Target, bacterial methionine–tRNA ligase (possibly a single domain): MAEVVAAEPVPKSKKLLKLTVSLGEEQRTMVAGIAEHYAPADLVGKKVVVVVNLEPAKLMGVESNGMVLAGSADGKLAVLTLDRDLPPGAKVR

Starting design, a 94-residue minibinder: SNTDRRFERLATRAMRRVLRSLGASEREFQDLAREFRRDFREARRNGEDEAAVVFIGEKGAIVIFNAEILTPTVLRLTALPNPGTVKKFDLSAN

Backbone model:
Amino acid sequence: MAEVVAAEPVPKSKKLLKLTVSLGEEQRTMVAGIAEHYAPADLVGKKVVVVVNLEPAKLMGVESNGMVLAGSADGKLAVLTLDRDLPPGAKVR
Amino acid sequence: SNTDRRFERLATRAMRRVLRSLGASEREFQDLAREFRRDFREARRNGEDEAAVVFIGEKGAIVIFNAEILTPTVLRLTALPNPGTVKKFDLSAN
């Protein structure tokens, strides 16, 4: 589990957001392809499910150190969260 | 330019392979390819060497593709969540 502490558009991209997420004692930057479904303000404070064991990737000049998980259907997209609140850094199996 | 069109073909061919491994339909690929070509051509018209598109599949797969021209003859394609895999395409090596 991670908490979104900041979100901003990726320059020159209509589809990517740069997210700063907290894992508790550590923060990471992640790029997510959710800009057409979420405004940055909708995400700050949201608890999301992330993958953290990925190699770094650079997307439109922004380094991404993980991935935010989402579900999709019928042109709709929603980020994954837990139905009960857990602290940032909680493990998802 | 002819080089830009070759880069487009290399990038979209690689995108097709990824989408096929995820069970995407030909229609889903053609929609993504059309979007990529539009965005890449716009970027090139603006003097930019990089474009990204997001695939959201009908079966739930979500992939970000990023294409970057590194040199006049080399394109780098990155796919997330295909982590750690950066594919470079050298036009002179065909």
């Amino acid at each position: 589990m991670a908490e979104v502490v900041a979100a901003e558009p990726v320059p020159k991209s209509k589809k990517l957001l740069k997210l700063t997420v907290s894992l508790g004692e550590e923060q990471r930057t992640m790029v997510a392809g959710i800009a057409e479904h979420y405004a940055p303000a909708d995400l700050v404070g949201k608890k999301v499910v992330v993958v953290v064991n990925l190699e770094p990737a650079k997307l439109m000049g922004v380094e991404s150190n993980g991935m935010v998980l989402a579900g999709s259907a019928d042109g709709k997209l929603a980020v994954l969260t837990l139905d009960r609140d857990l602290p940032p850094g909680a493990k998802v199996r | 330019s002819n080089t830009d069109r070759r880069f487009e073909r290399l990038a979209t061919r690689a995108m097709r392979r990824v989408l096929r491994s995820l069970g995407a339909s030909e229609r889903e690929f053609q929609d993504l390819a059309r979007e990529f070509r539009r965005d890449f051509r716009e970027a090139r018209r603006n003097g930019e060497d990089e474009a990204a598109v997001v695939f959201i599949g009908e079966k739930g797969a979500i992939v970000i593709f990023n294409a970057e021209i590194l040199t006049p003859t080399v394109l780098r394609l990155t796919a997330l969540p295909n982590p750690g895999t950066v594919k470079k395409f050298d036009l002179s090596a065909n």

The site combined a hydrophobic surface, including target Leu16, Leu59 and Met60, with the positively charged Lys12 and Lys15. The binder's strands covered the former, while its Glu35, Asp39 and Glu48 paired with the lysines. All structures and outcomes were computed by a prediction model, and real binding may differ. Each variant was compared with the baseline, the best design up to that point.

## Variant 1

Glu48Gln+Val54Ile+Asn66Leu was predicted to perform far worse than the baseline, with no reliable pose. Leu66 could not reproduce a side-chain hydrogen bond from Asn66 to the target's Met60 backbone, a plausible cost, although the edits were not separated.

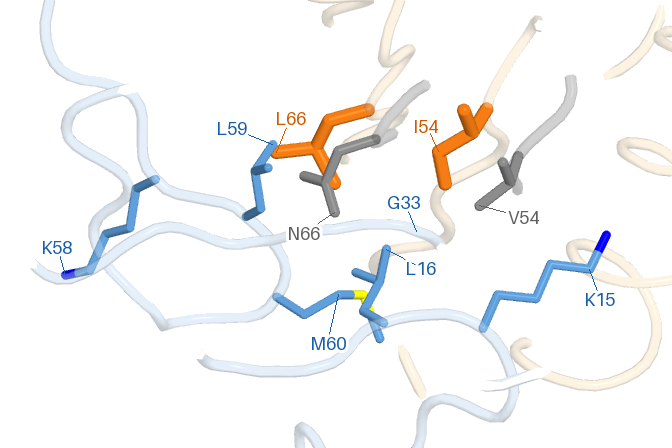
Val54Ile and Asn66Leu near target Lys15, Gly33, Leu59 and Met60, with old side chains gray, new ones orange and target residues blue. These views use one predicted model apiece and draw its polar contacts as dashes; only those that persist from model to model count as bonds in the text.

## Variant 2

Glu50Ile looked like a large step backward in the model. Glu50, on the first strand, had rested against target Met60 and hydrogen-bonded to its backbone. The variant's placement was uncertain, suggesting that hydrophobic contact could not replace the carboxylate.

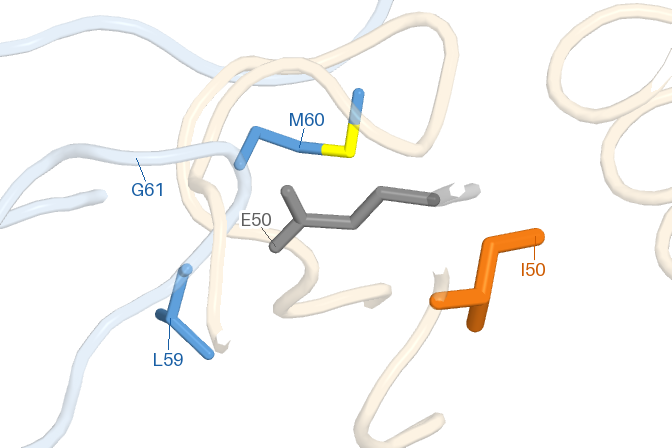
Glu50Ile, overlaid on the earlier pose, near target Leu59, Met60 and Gly61.

## Variant 3

Set against the baseline, Glu50Ser had inferior predicted binding and did not dock convincingly. Serine is polar, but perhaps too short, or lacking the charge, to stand in for glutamate beside target Met60.

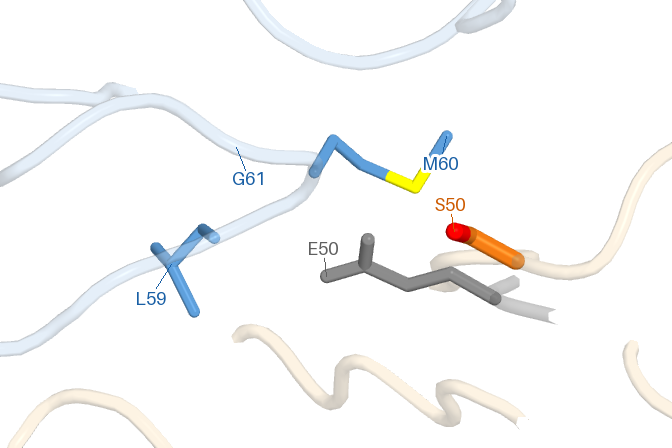
Glu50Ser near target Leu59, Met60 and Gly61.

## Variant 4

Glu35Gln+Ala51Tyr+Ile62Gln was expected to leave the baseline the better binder. It neutralized a partner of target Lys15, added bulk near target Met60 and put a polar group where Ile62 had met target Ala70. No dependable pose showed which mattered.

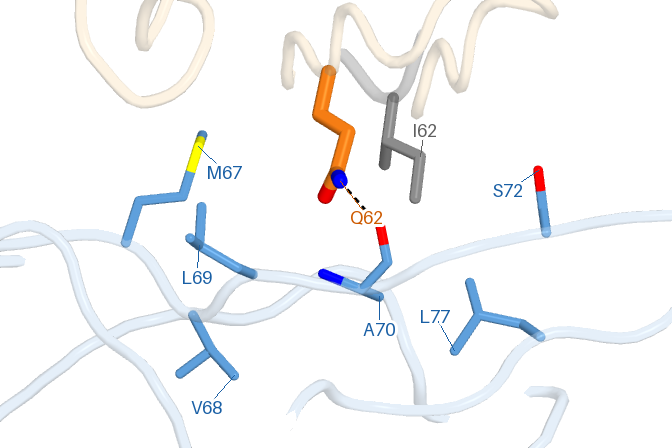
Ile62Gln near target Leu69, Ala70 and Leu77.

## Variant 5

With Asp39Pro+Ile56Met+Ile62Val, modelled binding came out weaker, and the pose was unresolved. Proline removed a salt bridge to target Lys15 and may have distorted the second helix. The other edits altered side chains that had touched target Leu77 and Ala70.

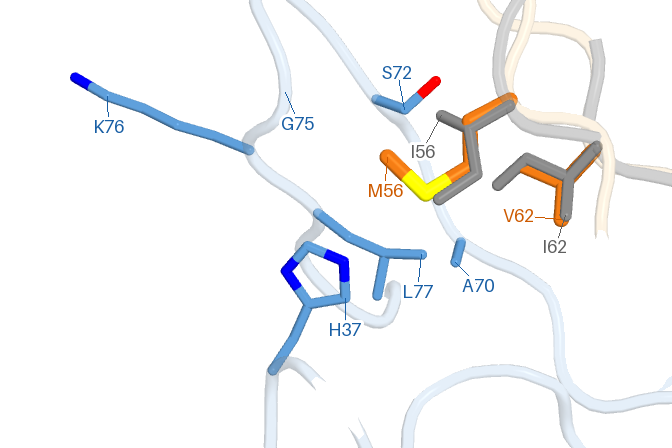
Ile56Met and Ile62Val near target His37, Ala70 and Leu77.

## Variant 6

Glu48Gln alone was predicted to bind about as strongly as the baseline. This loop residue lost its salt bridge to target Lys12 but still lay against it. The charge thus appeared dispensable, pointing to the other edits in variant 1.

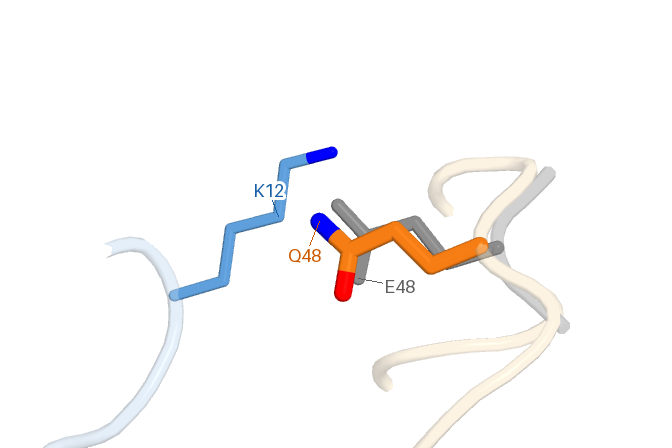
Glu48Gln beside target Lys12.

## Variant 7

Glu50Ser+Ala51Gly+Thr78Val performed far worse in the prediction, with no credible complex. Ser50 had already been unfavorable alone. Ala51 and Thr78 had only grazed the target, so any further cost may have come from the fold, as glycine tends to destabilize strands.

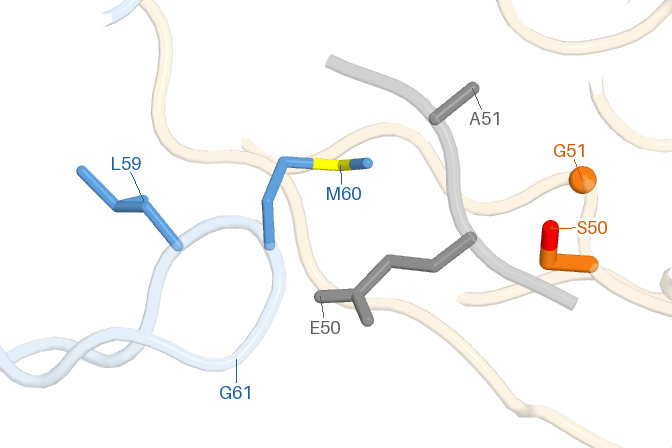
Glu50Ser and Ala51Gly, overlaid on the earlier pose, near target Leu59, Met60 and Gly61.

## Variant 8

Glu50Phe looked like a major setback in the model, which could not place it reliably. Like isoleucine, the ring offered no side-chain hydrogen bond to the target's Met60 backbone, again suggesting a preference for an acid.

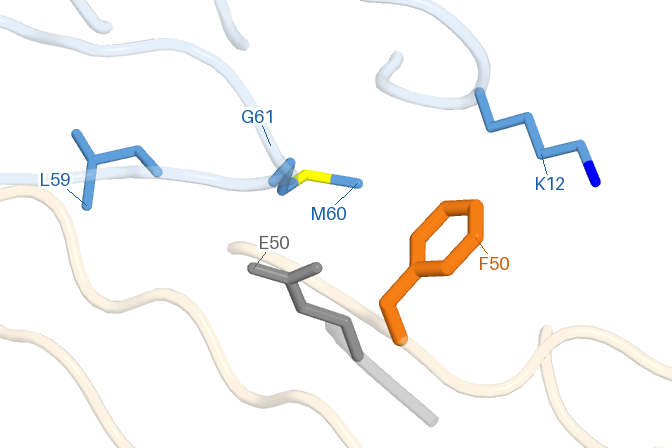
Glu50Phe near target Lys12, Leu59 and Met60.

## Variant 9

Predicted binding of Thr12Val+Asp49Asn+Glu50Asp was indistinguishable from the baseline's. Binder positions 12 and 49 made no persistent target contact. Asp50 still touched target Met60 but lost the backbone hydrogen bond, so the acid may have mattered more than that bond. The edits were not retained.

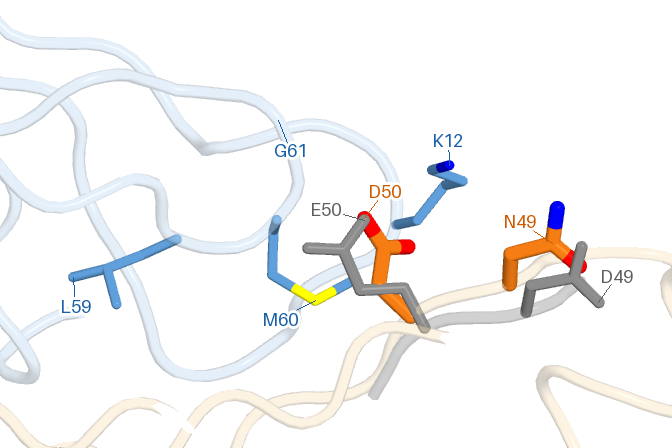
Glu50Asp and Asp49Asn near target Lys12 and Met60.

## Variant 10

Glu48Lys+Val54Leu+Ile64Leu was expected to fall far short of the baseline, and its pose was uncertain. Lys48 may have repelled target Lys12. The leucines also reshaped the central packing, where Ile64 had touched target Leu16, Val31, Ala32, Gly33 and Leu59.

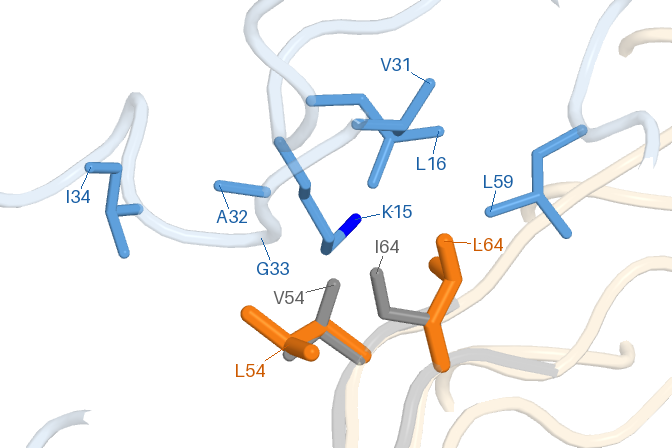
Ile64Leu and Val54Leu, overlaid on the earlier pose, near target Leu16, Gly33 and Leu59.

## Variant 11

With Val54Pro, computed binding came out about equal to the baseline's. The compact proline kept valine's contacts with target Lys15 and Gly33. Elsewhere, Glu42 gained a salt bridge to target Lys14, Glu48 lost its own, and Ile62 shifted from target Ala70 to Met67 and Leu69. The edit was not kept.

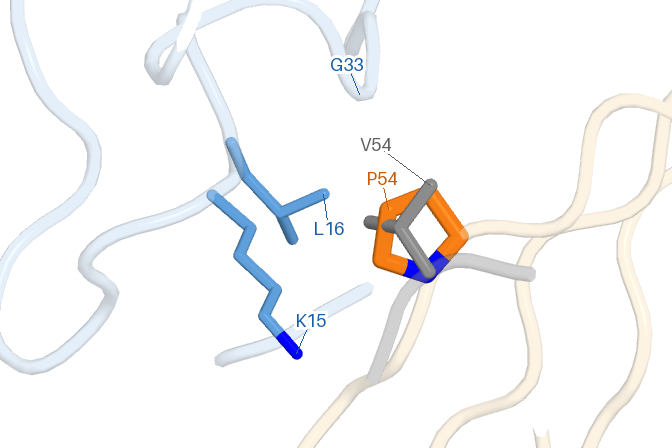
Val54Pro near target Lys15, Leu16 and Gly33.

## Variant 12

Ala52Arg+Val54Phe+Thr78Ser was predicted to bind far more weakly, without a trustworthy pose. Ala52 had sat against target Met60, and Val54 against target Lys15 and Gly33. Enlarging both plausibly crowded the interface.

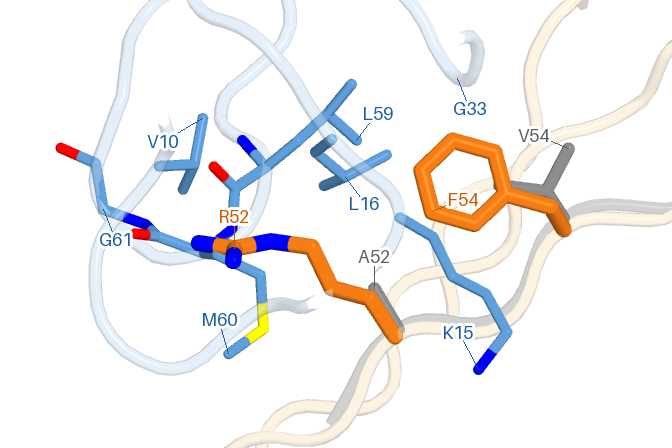
Val54Phe and Ala52Arg, overlaid on the earlier pose, near target Lys15, Gly33 and Met60.

## Variant 13

Glu35Gly+Ala52Arg+Thr78Ser performed far worse than the baseline in the model and could not be positioned reliably. Arg52 was again suspect, being long and positive near a lysine-rich surface. However, Ser78 also recurred, and Gly35 removed a salt bridge to target Lys15.

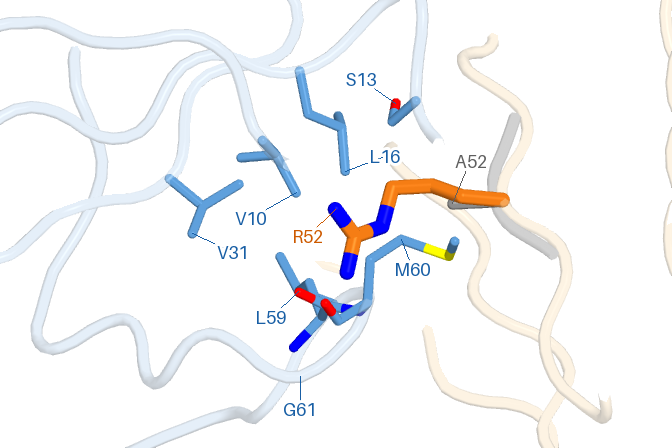
Ala52Arg, overlaid on the earlier pose, near target Leu16, Leu59 and Met60.

## Variant 14

Glu35Gln+Glu48Leu+Pro83Lys looked like a wash in the prediction and was not retained. Gln35 replaced the salt bridge to target Lys15 with a hydrogen bond, and Leu48 still touched target Lys12. Position 83 lost contact with target Leu54, while Val86 reached target Glu55. These peripheral contacts seemed adaptable.

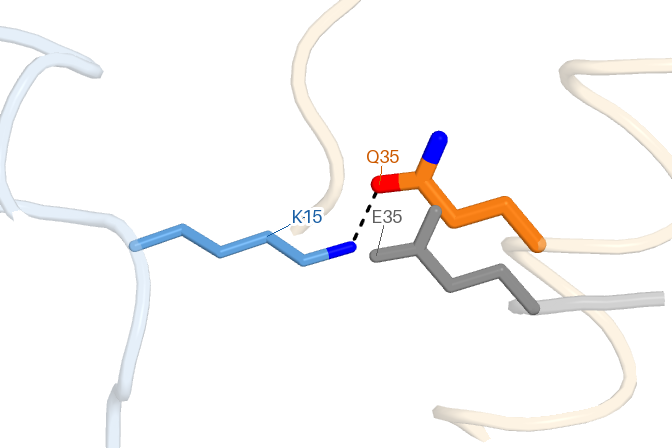
Glu35Gln beside target Lys15.

## Variant 15

Asp39Tyr+Val54Ile+Pro83Ile had inferior predicted binding and no well-defined pose. Losing the Asp39 salt bridge to target Lys15, or adding bulk beside target Gly33, could have been responsible, but neither was isolated.

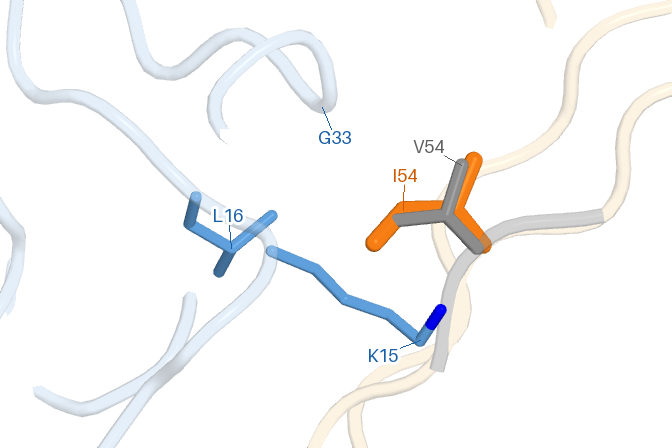
Val54Ile near target Lys15, Leu16 and Gly33.

## Variant 16

Ala14Pro was expected to outperform the baseline, and it became the new one. Neither residue at this first-helix position made lasting target contact, so the contacts did not explain the gain.

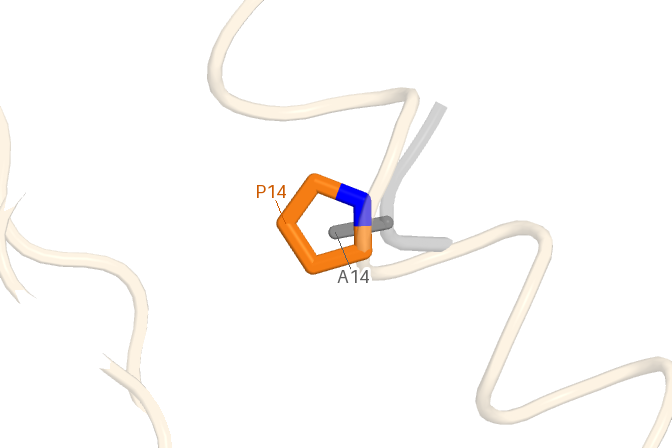
Ala14Pro, with no target residue close enough to be drawn.

## Variant 17

With Glu50Asp+Lys87Glu+Ser92Pro added to the Pro14 baseline, modelled binding came out far stronger, and the edits were carried forward. Asp50 stayed against target Met60 and formed a salt bridge to target Lys12, as Glu48 lost its own. Ile56 gained contact with target His37, Ile62 reached target Gly71, and the Gly60 backbone hydrogen-bonded to target Ser72. Ile64 lost contact with target Val31, and Leu80 with target Leu59.

Positions 87 and 92 had no persistent target contact. Since Asp50 had also appeared in the neutral variant 9, no single edit could be credited.

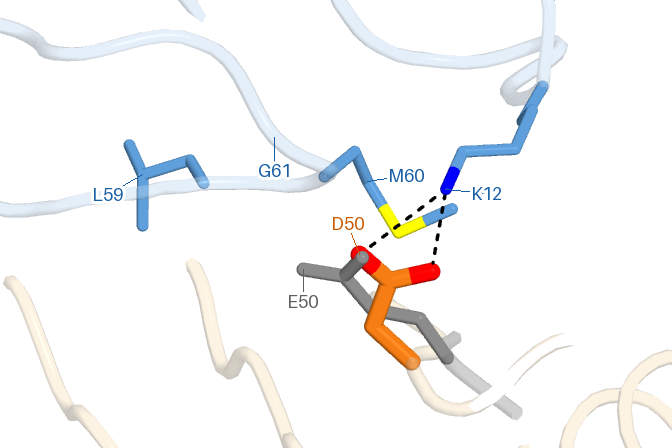
Glu50Asp near target Lys12, Leu59 and Met60.

## Variant 18

Val54Pro, on the updated baseline, was predicted to bind far more weakly and was dropped. No reliable pose replaced valine's fit against target Lys15 and Gly33. The same edit had been neutral in variant 11. Proline removes a backbone hydrogen-bond donor from the strand, which the altered design may have tolerated less well.

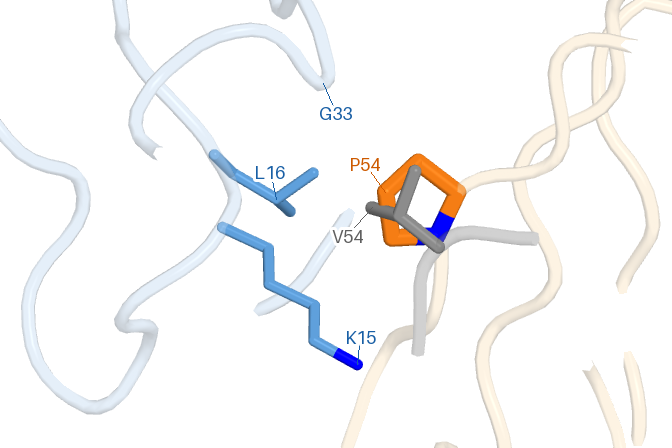
Val54Pro near target Lys15, Leu16 and Gly33.

## Final design and target preferences

The best design was variant 17, carrying Ala14Pro+Glu50Asp+Lys87Glu+Ser92Pro. It had a confidently modelled interface and far better predicted binding than the start.

Final sequence: SNTDRRFERLATRPMRRVLRSLGASEREFQDLAREFRRDFREARRNGEDDAAVVFIGEKGAIVIFNAEILTPTVLRLTALPNPGTVEKFDLPAN

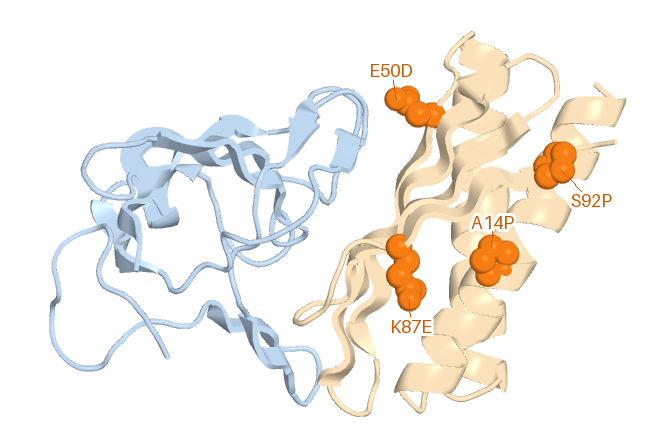
The final complex, with the target pale blue, the binder pale orange and side chains differing from the start as orange spheres.

The predictions favored an acid at binder position 50, near target Met60 and Lys12; isoleucine, phenylalanine and serine each lowered predicted binding. They also favored compact Ala52 against target Met60 and Val54 against target Lys15 and Gly33. Larger residues there appeared only in losing combinations, and the effect of Pro54 depended on the surrounding sequence.

The final interface also rested on hydrophobic Ile56, Ile62 and Ile64, and on Asn66 and Asn82 hydrogen-bonding to the target backbone, although none was tested alone. Around these, Glu35, Glu68 and Lys88 paired with target Lys15, Lys58 and Glu55, respectively, while positions 35 and 48 tolerated some neutral side chains. Overall, the predictions favored a closely fitted hydrophobic center with acids facing the target's lysines, avoiding added central bulk and, more tentatively, positive charge at binder positions 48 and 52.